Q: How can a binder grip a site made largely of small polar side chains and exposed backbone, with hydrophobic residues scattered between them? The target is a hemolysin from Pseudomonadota, and the binder is a nanobody.

Target: MSHNQYQQFNVGPGGALLNNSATLVNTQLAGYISGNPNLKNGSARIILNEVTQPNPSQLRGYLEVAGQRAQVVIANPWGITCSGCGFINTPQATLTTARRN

Starting nanobody: QVQLQESGGGSVQAGGSLRLSCVASGSFFSIYNFDWYRQAPGKQRELVAGIRSGGDTYYGDFVKGRFTISRDNAKNTVYLQMDSLKPEDTAVYYCAAYRQHGGLRDLDYWGHGTQVTVSS

Backbone model:
């Protein structure tokens, strides 16, 4: 599981990538992109994205997992809005306002 | 928003050298990561080199020590020094800028490209 913490987590209308590849990878949204240097232990099967500041998330485009297919969790206690959002290369996307204990 | 302008392309003989520049306009150059890509006609775009805001560099396998990427934050410029050029390096070279926080990466900003032609 990859666990990332964010002050804010938003996806604009053009989309964004969750980079789950340590090396060059081809993506649907952006073609080839460089690898994620933070994946020193390889790709994750679950990507947890936790928002830790009071900034509601605005998901206004597609979010693509780049590289190995992974489950996506977006956790934001301050709210998540999907307006034209979608997900690519994930078996399951979970949007939650639950806090971690 | 970032606008990127490449320069330094041209024609050279095999074995020659070129230095490409990518000048970025906009605020906060120092927080951006930069990649150089290339695309030859009929081929897929490929990563040439990249340099992160922290200074880490990486290169495509075909580079094999022939190219060096660098950045100058005072001039808002990224350079690609290309040595020992081969005809196979002929392509349009593109500069791209991006930010990545954790695993989240916004879509890249792209320059218009500069042509590099290497003749035998």
């Amino acid at each position: 599981m990859s666990h990332n913490q964010y002050q804010q987590f938003n996806v604009g209308p053009g989309g964004a990538l969750l980079n789950n590849s340590a090396t060059l990878v081809n993506t649907q949204l952006a073609g080839y992109i460089s690898g994620n240097p933070n994946l020193k232990n390889g790709s994750a099967r679950i990507i947890l994205n936790e928002v830790t500041q009071p900034n509601p998330s605005q998901l206004r485009g597609y979010l693509e997992v780049a590289g190995q297919r992974a489950q996506v969790v977006i956790a934001n206690p301050w709210g998540i809005t999907c307006s034209g959002c979608g997900f690519i290369n994930t078996p399951q996307a979970t949007l939650t306002t639950a806090r971690r204990n | 928003q970032v606008q990127l302008q490449e320069s330094g392309g041209g024609s050279v003989q095999a074995g020659g050298s070129l230095r490409l520049s990518c000048v970025a306009s906009g605020s906060f150059f120092s927080i951006y990561n930069f990649d150089w890509y290339r695309q030859a006609p009929g081929k897929q775009r490929e990563l040439v080199a990249g340099i992160r805001s922290g200074g880490d560099t990486y290169y495509g396998d075909f580079v094999k020590g022939r190219f060096t990427i660098s950045r100058d934050n005072a001039k808002n410029t990224v350079y690609l020094q290309m040595d020992s050029l081969k005809p196979e390096d002929t392509a349009v070279y593109y500069c791209a800028a991006y930010r990545q926080h954790g695993g989240l990466r916004d879509l890249d900003y792209w320059g218009h490209g500069t042509q590099v032609t290497v003749s035998s």

A: In general, by replacing the hydrogen bonds those polar groups make with water while covering nonpolar surface. Here the binder's third variable loop, CDR3, pairs with the backbone of target Leu17 and Asn19, and several binder side chains converge on target Ser34. All structures and outcomes here are computed, and none is measured. Numbering runs sequentially along each chain and follows no antibody scheme.

Q: Each round mutates the best design so far, initially the starting nanobody. Does p.His101Tyr reduce binding to the target?

A: Yes, predicted binding falls. Either ring at this CDR3 position rests against target Tyr6. The variant adds a backbone hydrogen bond there, but binder Tyr98 loses its bond to target Ser34, which may outweigh the gain. His101 stays.

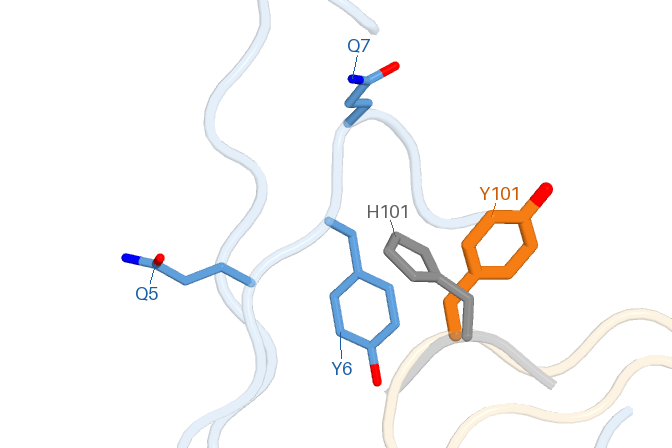
The p.His101Tyr site, with the old side chain gray, the new one orange, and target Gln5, Tyr6 and Gln7 blue. Throughout, dashed lines are the polar contacts of just the one model drawn; the description keeps to bonds found in a majority of the models.

Q: Is the p.Arg105Asn variant a weaker or stronger partner?

A: Much weaker, the prediction says. In CDR3, Arg105 pairs backbones with target Leu17, lies against Ile33 and hydrogen-bonds to Ser34. Asparagine may be too short to reach that loop, although the variant has no reliable pose to inspect.

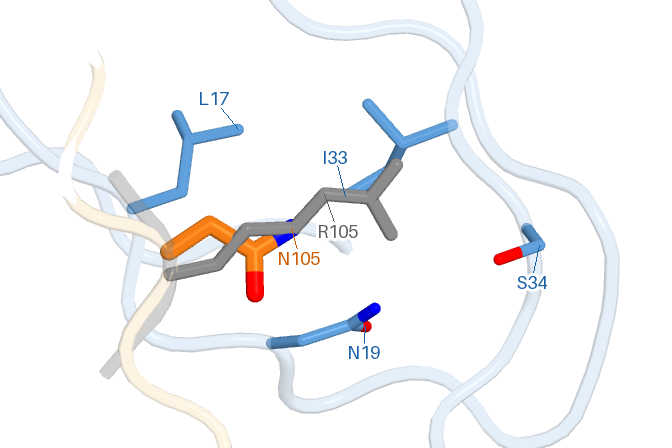
The p.Arg105Asn site beside target Leu17, Asn19, Ile33 and Ser34.

Q: Rate p.Gly102Ala + p.Gly103Tyr: helps, hurts, or neutral?

A: It helps predicted binding greatly, and both CDR3 mutations carry forward. Gly102 only grazes the target, whereas Ala102 sits against target Asn4 and Tyr6 and bonds through its backbone to Asn36 and Asn38. Tyr103 keeps glycine's backbone bonds to target Tyr6 and Asn19, adds a hydrogen bond to Ser2, and nestles among residues including Leu18, Leu39 and Ile47. Filling vacant space probably explains the gain, but the credit belongs to the pair.

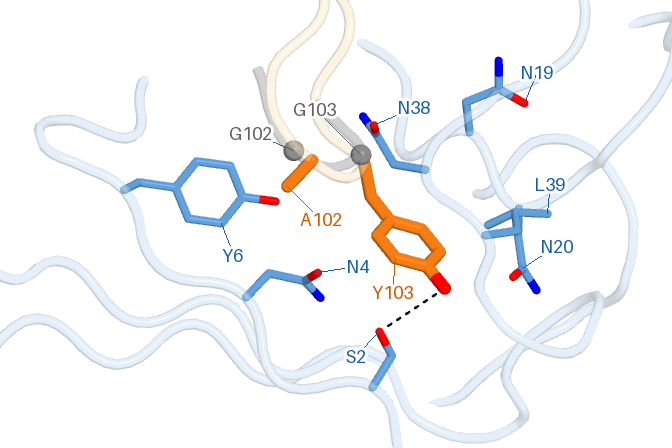
The p.Gly102Ala + p.Gly103Tyr sites among target Ser2, Asn4, Tyr6, Asn19 and Leu39.

Q: What does p.Arg105Met do to affinity?

A: It sharply reduces predicted affinity. Methionine preserves the backbone pairing with target Leu17 but gives up Ile33 and Ser34. Binder Asp35 and Tyr98 also lose their bonds to target Ser34, suggesting that arginine's charged tip helps organize this polar cluster.

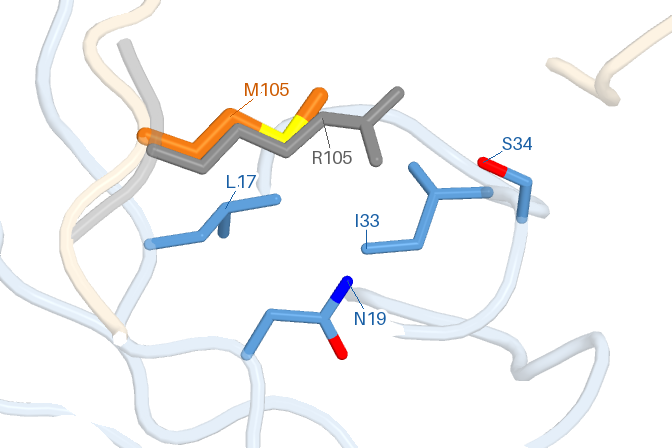
The p.Arg105Met site beside target Leu17, Asn19, Ile33 and Ser34.

Q: Would p.Asp35Trp + p.Leu104Ala + p.Leu107Gln disrupt binding?

A: Yes, modelled binding is severely disrupted. Beforehand, Asp35 in CDR1 bonds to target Ser34, while in CDR3 Leu104 contacts target Tyr6, Phe9 and Leu18, and Leu107 covers target Gly14 and Gly15. Crowding and lost hydrophobic contact are both plausible, but no trustworthy pose emerges.

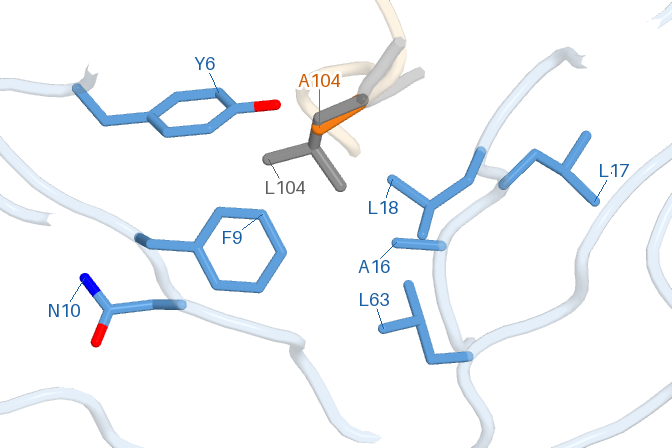
The p.Leu104Ala site among target Tyr6, Phe9, Leu18 and Leu63.

Q: Should p.Tyr98Phe + p.Leu104Asp + p.Leu107Ala be avoided?

A: Yes, expected binding drops steeply. These CDR3 changes remove the hydroxyl that bonds to target Ser34, put a charge at a hydrophobic patch and shrink the side chain covering target Gly14 and Gly15. Any could contribute, and the variant's placement is uncertain.

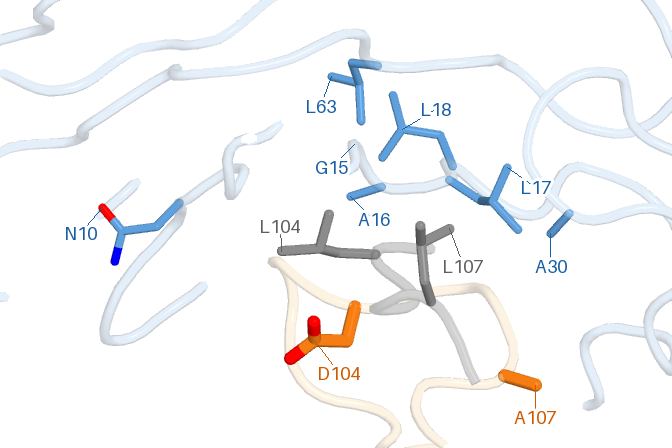
The p.Leu104Asp + p.Leu107Ala changes overlaid on the earlier pose, near target Gly15, Leu17 and Leu18.

Q: Does p.Tyr103Met + p.Arg105Leu reduce binding?

A: Yes, by a large predicted margin. Met103 retains some packing but loses the hydrogen bonds to target Ser2 and Tyr6. Leu105 lets go of target Ile33 and Ser34, and binder Asp35 and Tyr98 again lose their bonds to that serine. This echoes methionine at 105, though either mutation could be costly.

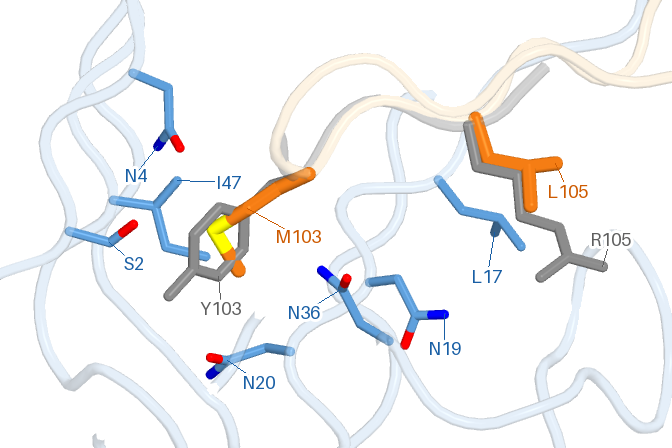
The p.Tyr103Met + p.Arg105Leu sites with target Ser2, Leu17, Asn19 and Ile47.

Q: Is p.Asp35Thr + p.Tyr103Arg + p.Leu107Tyr a weaker or stronger partner?

A: Far weaker, as computed. Thr35 loses the bond to target Ser34, and Tyr107 touches target Gly14 but no longer Gly15. Arg103 bonds to target Ser2 and Asn20, yet loses Leu39 and the backbone bond to Tyr6. The new polar contacts apparently cannot cover the combined losses.

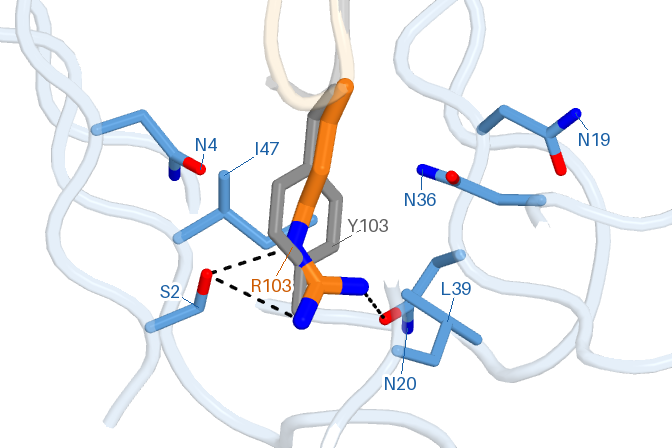
The p.Tyr103Arg site among target Ser2, Asn20, Leu39 and Ile47.

Q: How does p.His101Tyr + p.Ala102Gly rate?

A: It hurts predicted binding. Tyr101 lacks histidine's hydrogen bond to the backbone of target Gln5. Gly102 keeps its backbone bonds but has no methyl group to set against target Asn4 and Tyr6, and binder Tyr103 loses its backbone bond to target Tyr6. The loop may sit less snugly.

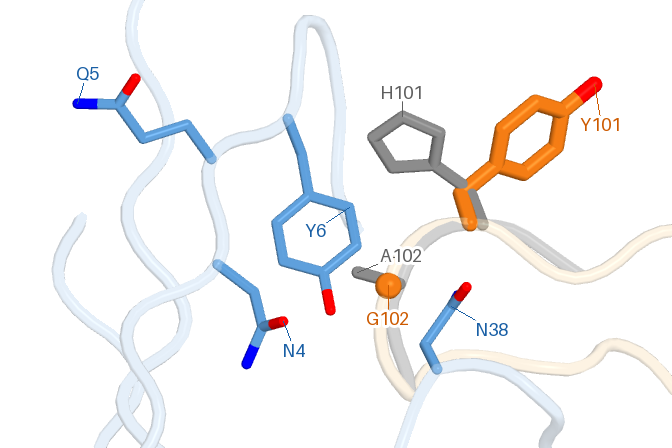
The p.His101Tyr + p.Ala102Gly sites beside target Asn4, Gln5, Tyr6 and Asn38.

Q: What does p.Gln100Leu + p.Leu104Lys do to affinity?

A: It greatly lowers expected affinity and leaves no dependable pose. Gln100 in CDR3 hydrogen-bonds to target Asn19 and Asn36, which a leucine side chain cannot do. Lys104 brings a charge to where leucine meets target Phe9 and Leu18. This round cannot separate the two effects.

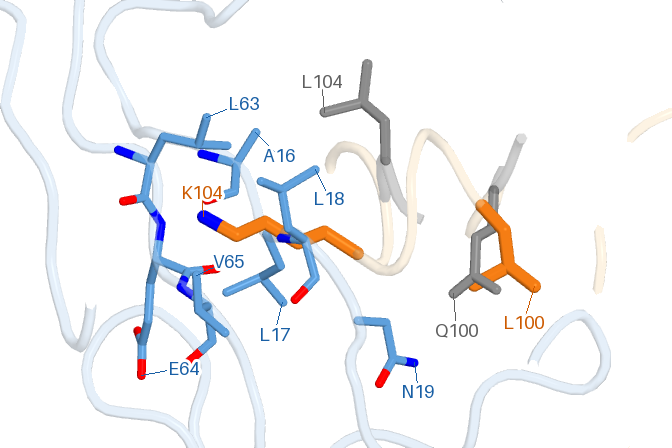
The p.Gln100Leu + p.Leu104Lys changes overlaid on the earlier pose, near target Leu18, Asn19 and Leu63.

Q: Would p.Asp108Tyr disrupt binding?

A: No, it enhances predicted binding and joins the best design so far. Asp108 in CDR3 has no lasting contact, whereas tyrosine leans on target Ile33 and hydrogen-bonds to the Ser34 backbone. A ring with a polar tip seems to suit this mixed surface. Nearby contacts shift: binder Leu107 gains target Ala16 and Leu29, Arg105 releases the target Ser34 backbone, and Gln100 loses its bond to target Asn19.

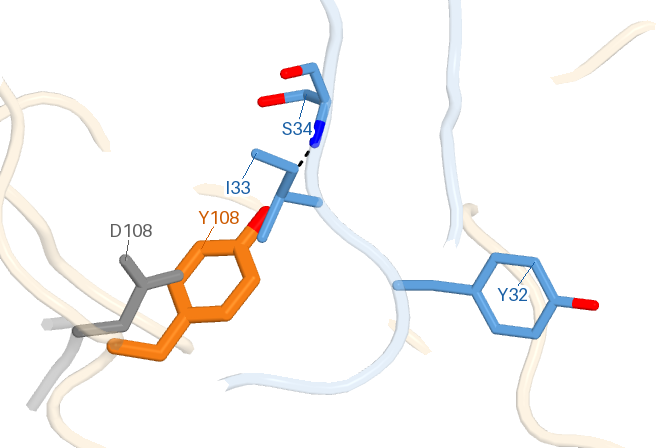
The p.Asp108Tyr site beside target Tyr32, Ile33 and Ser34.

Q: On this background, should p.His101Tyr be avoided?

A: Not necessarily; it is about neutral in the prediction, and His101 stays. Tyrosine keeps the contact with target Tyr6 and drops the bond to Gln5. Unlike in the first round, binder Tyr98 suffers no loss, which may explain the milder result.

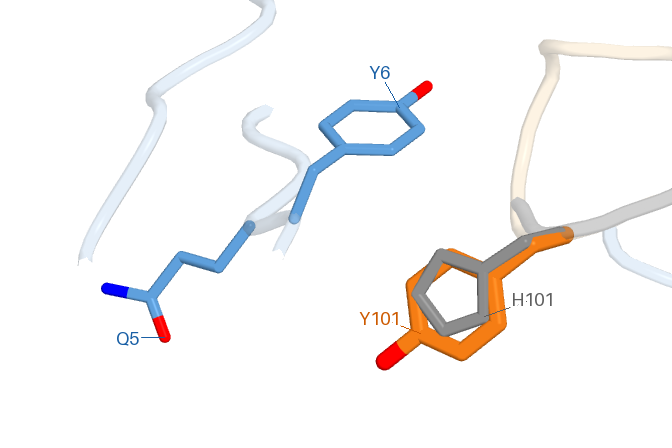
The p.His101Tyr site beside target Gln5 and Tyr6.

Q: Does p.Tyr58Leu + p.Tyr98Lys reduce binding?

A: Yes, modelled binding falls heavily. Tyr58 in CDR2 and Tyr98 in CDR3 both hydrogen-bond to target Ser34, and Tyr58 also presses against it. Removing both rings and adding a charge may unsettle that cluster, but the variant cannot be placed with confidence.

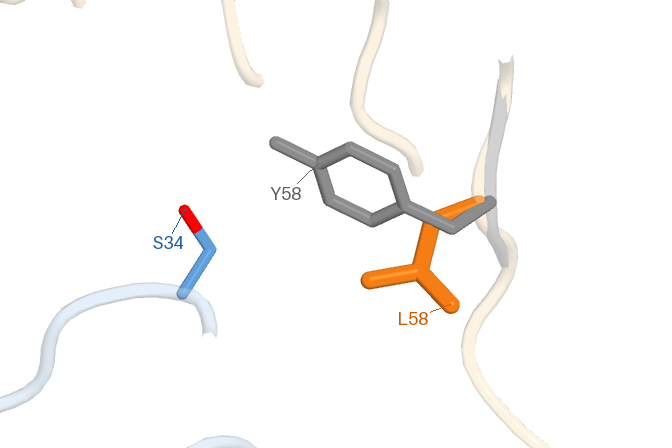
The p.Tyr58Leu change overlaid on the earlier pose, near target Ser34.

Q: Is p.Arg52Tyr + p.Tyr58Phe + p.Gln100Leu a weaker or stronger partner?

A: Stronger, according to the prediction, and all three carry forward. Tyr52 in CDR2 preserves arginine's bond to the target Gly35 backbone and its contact with Pro37. Phe58 still covers target Ser34 without a hydrogen bond. Leu100 trades a hydrogen bond to target Asn36 for packing against Asn36 and Pro37. Less polar side chains may be cheaper to bury here, though none is isolated. The result also casts suspicion on Lys104 in the earlier pairing with Leu100.

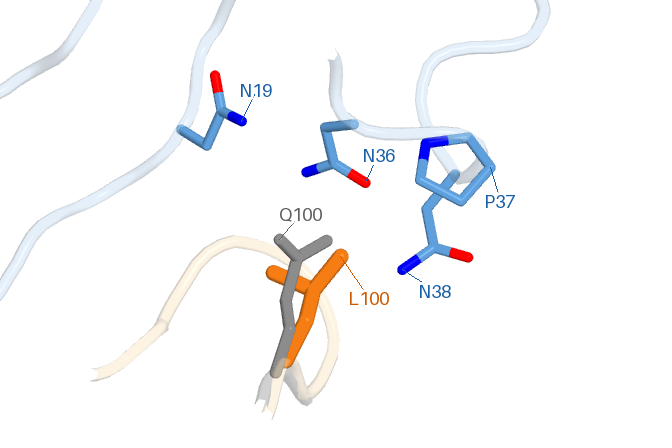
The p.Gln100Leu site beside target Asn19, Asn36, Pro37 and Asn38.

Q: Rate p.Tyr98Gln + p.Leu104Val: helps, hurts, or neutral?

A: It badly hurts predicted binding, and no clear pose remains. Gln98 may fall short of target Ser34, while Val104, though hydrophobic, may be too small to span target Tyr6, Phe9 and Leu18 as leucine does.

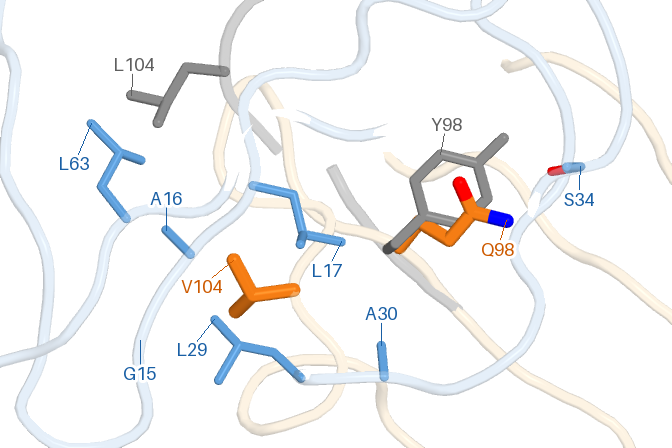
The p.Tyr98Gln + p.Leu104Val changes overlaid on the earlier pose, near target Leu17, Ser34 and Leu63.

Q: What does p.Tyr52Met + p.Tyr103Trp + p.Leu104Phe do to affinity?

A: It cuts computed affinity drastically. The mutations remove the ring beside target Pro37 and enlarge neighboring side chains already fitted around target Leu18. Overcrowding is possible, but without a reliable structure that remains a guess.

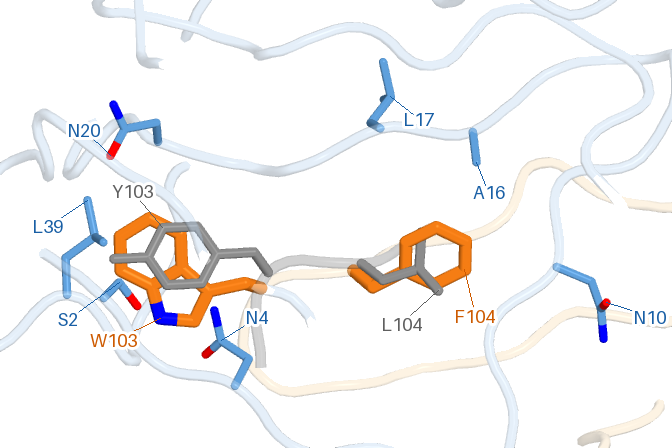
The p.Tyr103Trp + p.Leu104Phe sites with target Ser2, Asn10, Leu17 and Leu39.

Q: Would p.His101Ser + p.Tyr108Leu disrupt binding?

A: Yes, a severe loss is predicted. Ser101 still touches target Tyr6 but loses the bond to Gln5. Leu108 keeps neither of tyrosine's contacts with target Ile33 and Ser34, and binder Asp35 also loses its bond to that serine. Hydrophobicity alone seems unable to keep position 108 engaged.

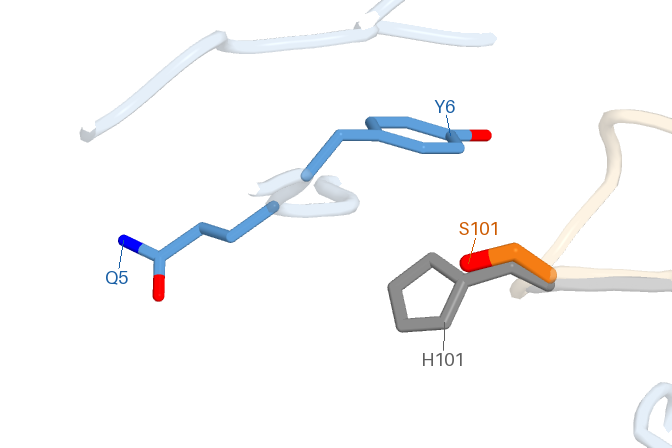
The p.His101Ser site beside target Gln5 and Tyr6.

Q: Should p.Leu107Ile + p.Tyr108Thr be avoided?

A: Yes, expected binding drops sharply. Ile107 keeps leucine's contacts with target Gly15, Ala16 and Leu17 and adds Leu29, while Thr108 disengages from target Ile33 and Ser34. Losing the tyrosine is the likelier cause, although the two mutations arrive together.

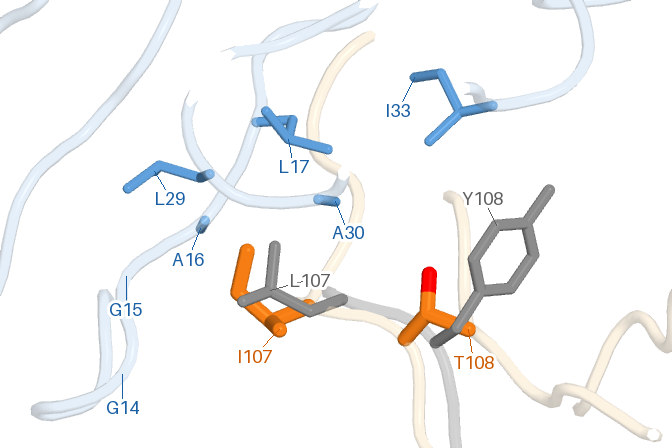
The p.Leu107Ile + p.Tyr108Thr sites with target Gly15, Ala16, Leu17, Leu29 and Ile33.

Q: Which design is best overall?

A: The one carrying p.Arg52Tyr + p.Tyr58Phe + p.Gln100Leu + p.Gly102Ala + p.Gly103Tyr + p.Asp108Tyr. It is predicted to bind far better than the start, with a confidently modelled interface.

Final nanobody: QVQLQESGGGSVQAGGSLRLSCVASGSFFSIYNFDWYRQAPGKQRELVAGIYSGGDTFYGDFVKGRFTISRDNAKNTVYLQMDSLKPEDTAVYYCAAYRLHAYLRDLYYWGHGTQVTVSS

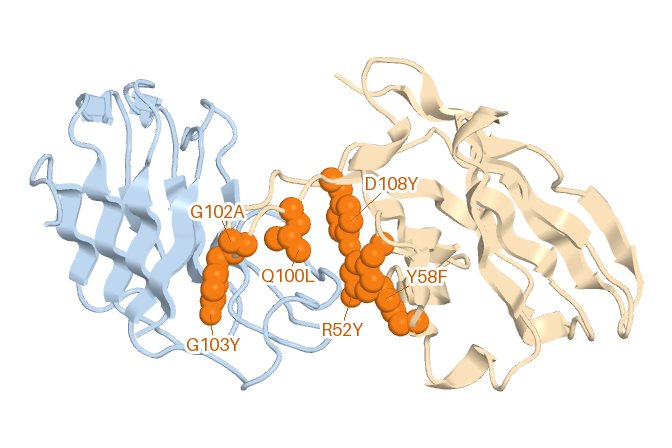
The whole final complex, with the target pale blue, the binder pale orange and side chains that differ from the start as orange spheres.

Q: What does this target want from a binder?

A: The predictions favor a CDR3 that pairs backbones with target Leu17 and Asn19 and fills the space alongside. That means a small alanine at binder position 102, tyrosine at 103, leucine at 104 and arginine at 105, with Leu107 covering the adjoining surface. His101 is never bettered, although the cost of tyrosine there depends on the background.

Around the target loop from Tyr32 to Pro37, they favor hydrogen bonds from binder Asp35, Tyr98 and framework Tyr37, combined with packing from Tyr52, Phe58, Leu100 and Tyr108. Single mutations directly support Arg105 and Tyr108, while most other preferences are inferred from combinations or contacts.

They disfavor asparagine or methionine at 105, and every combination tried that replaces Asp35, Tyr98, Tyr103, Leu104 or Tyr108. Added bulk fares best where the original residue leaves target surface uncovered, especially when the new side chain can both pack and hydrogen-bond.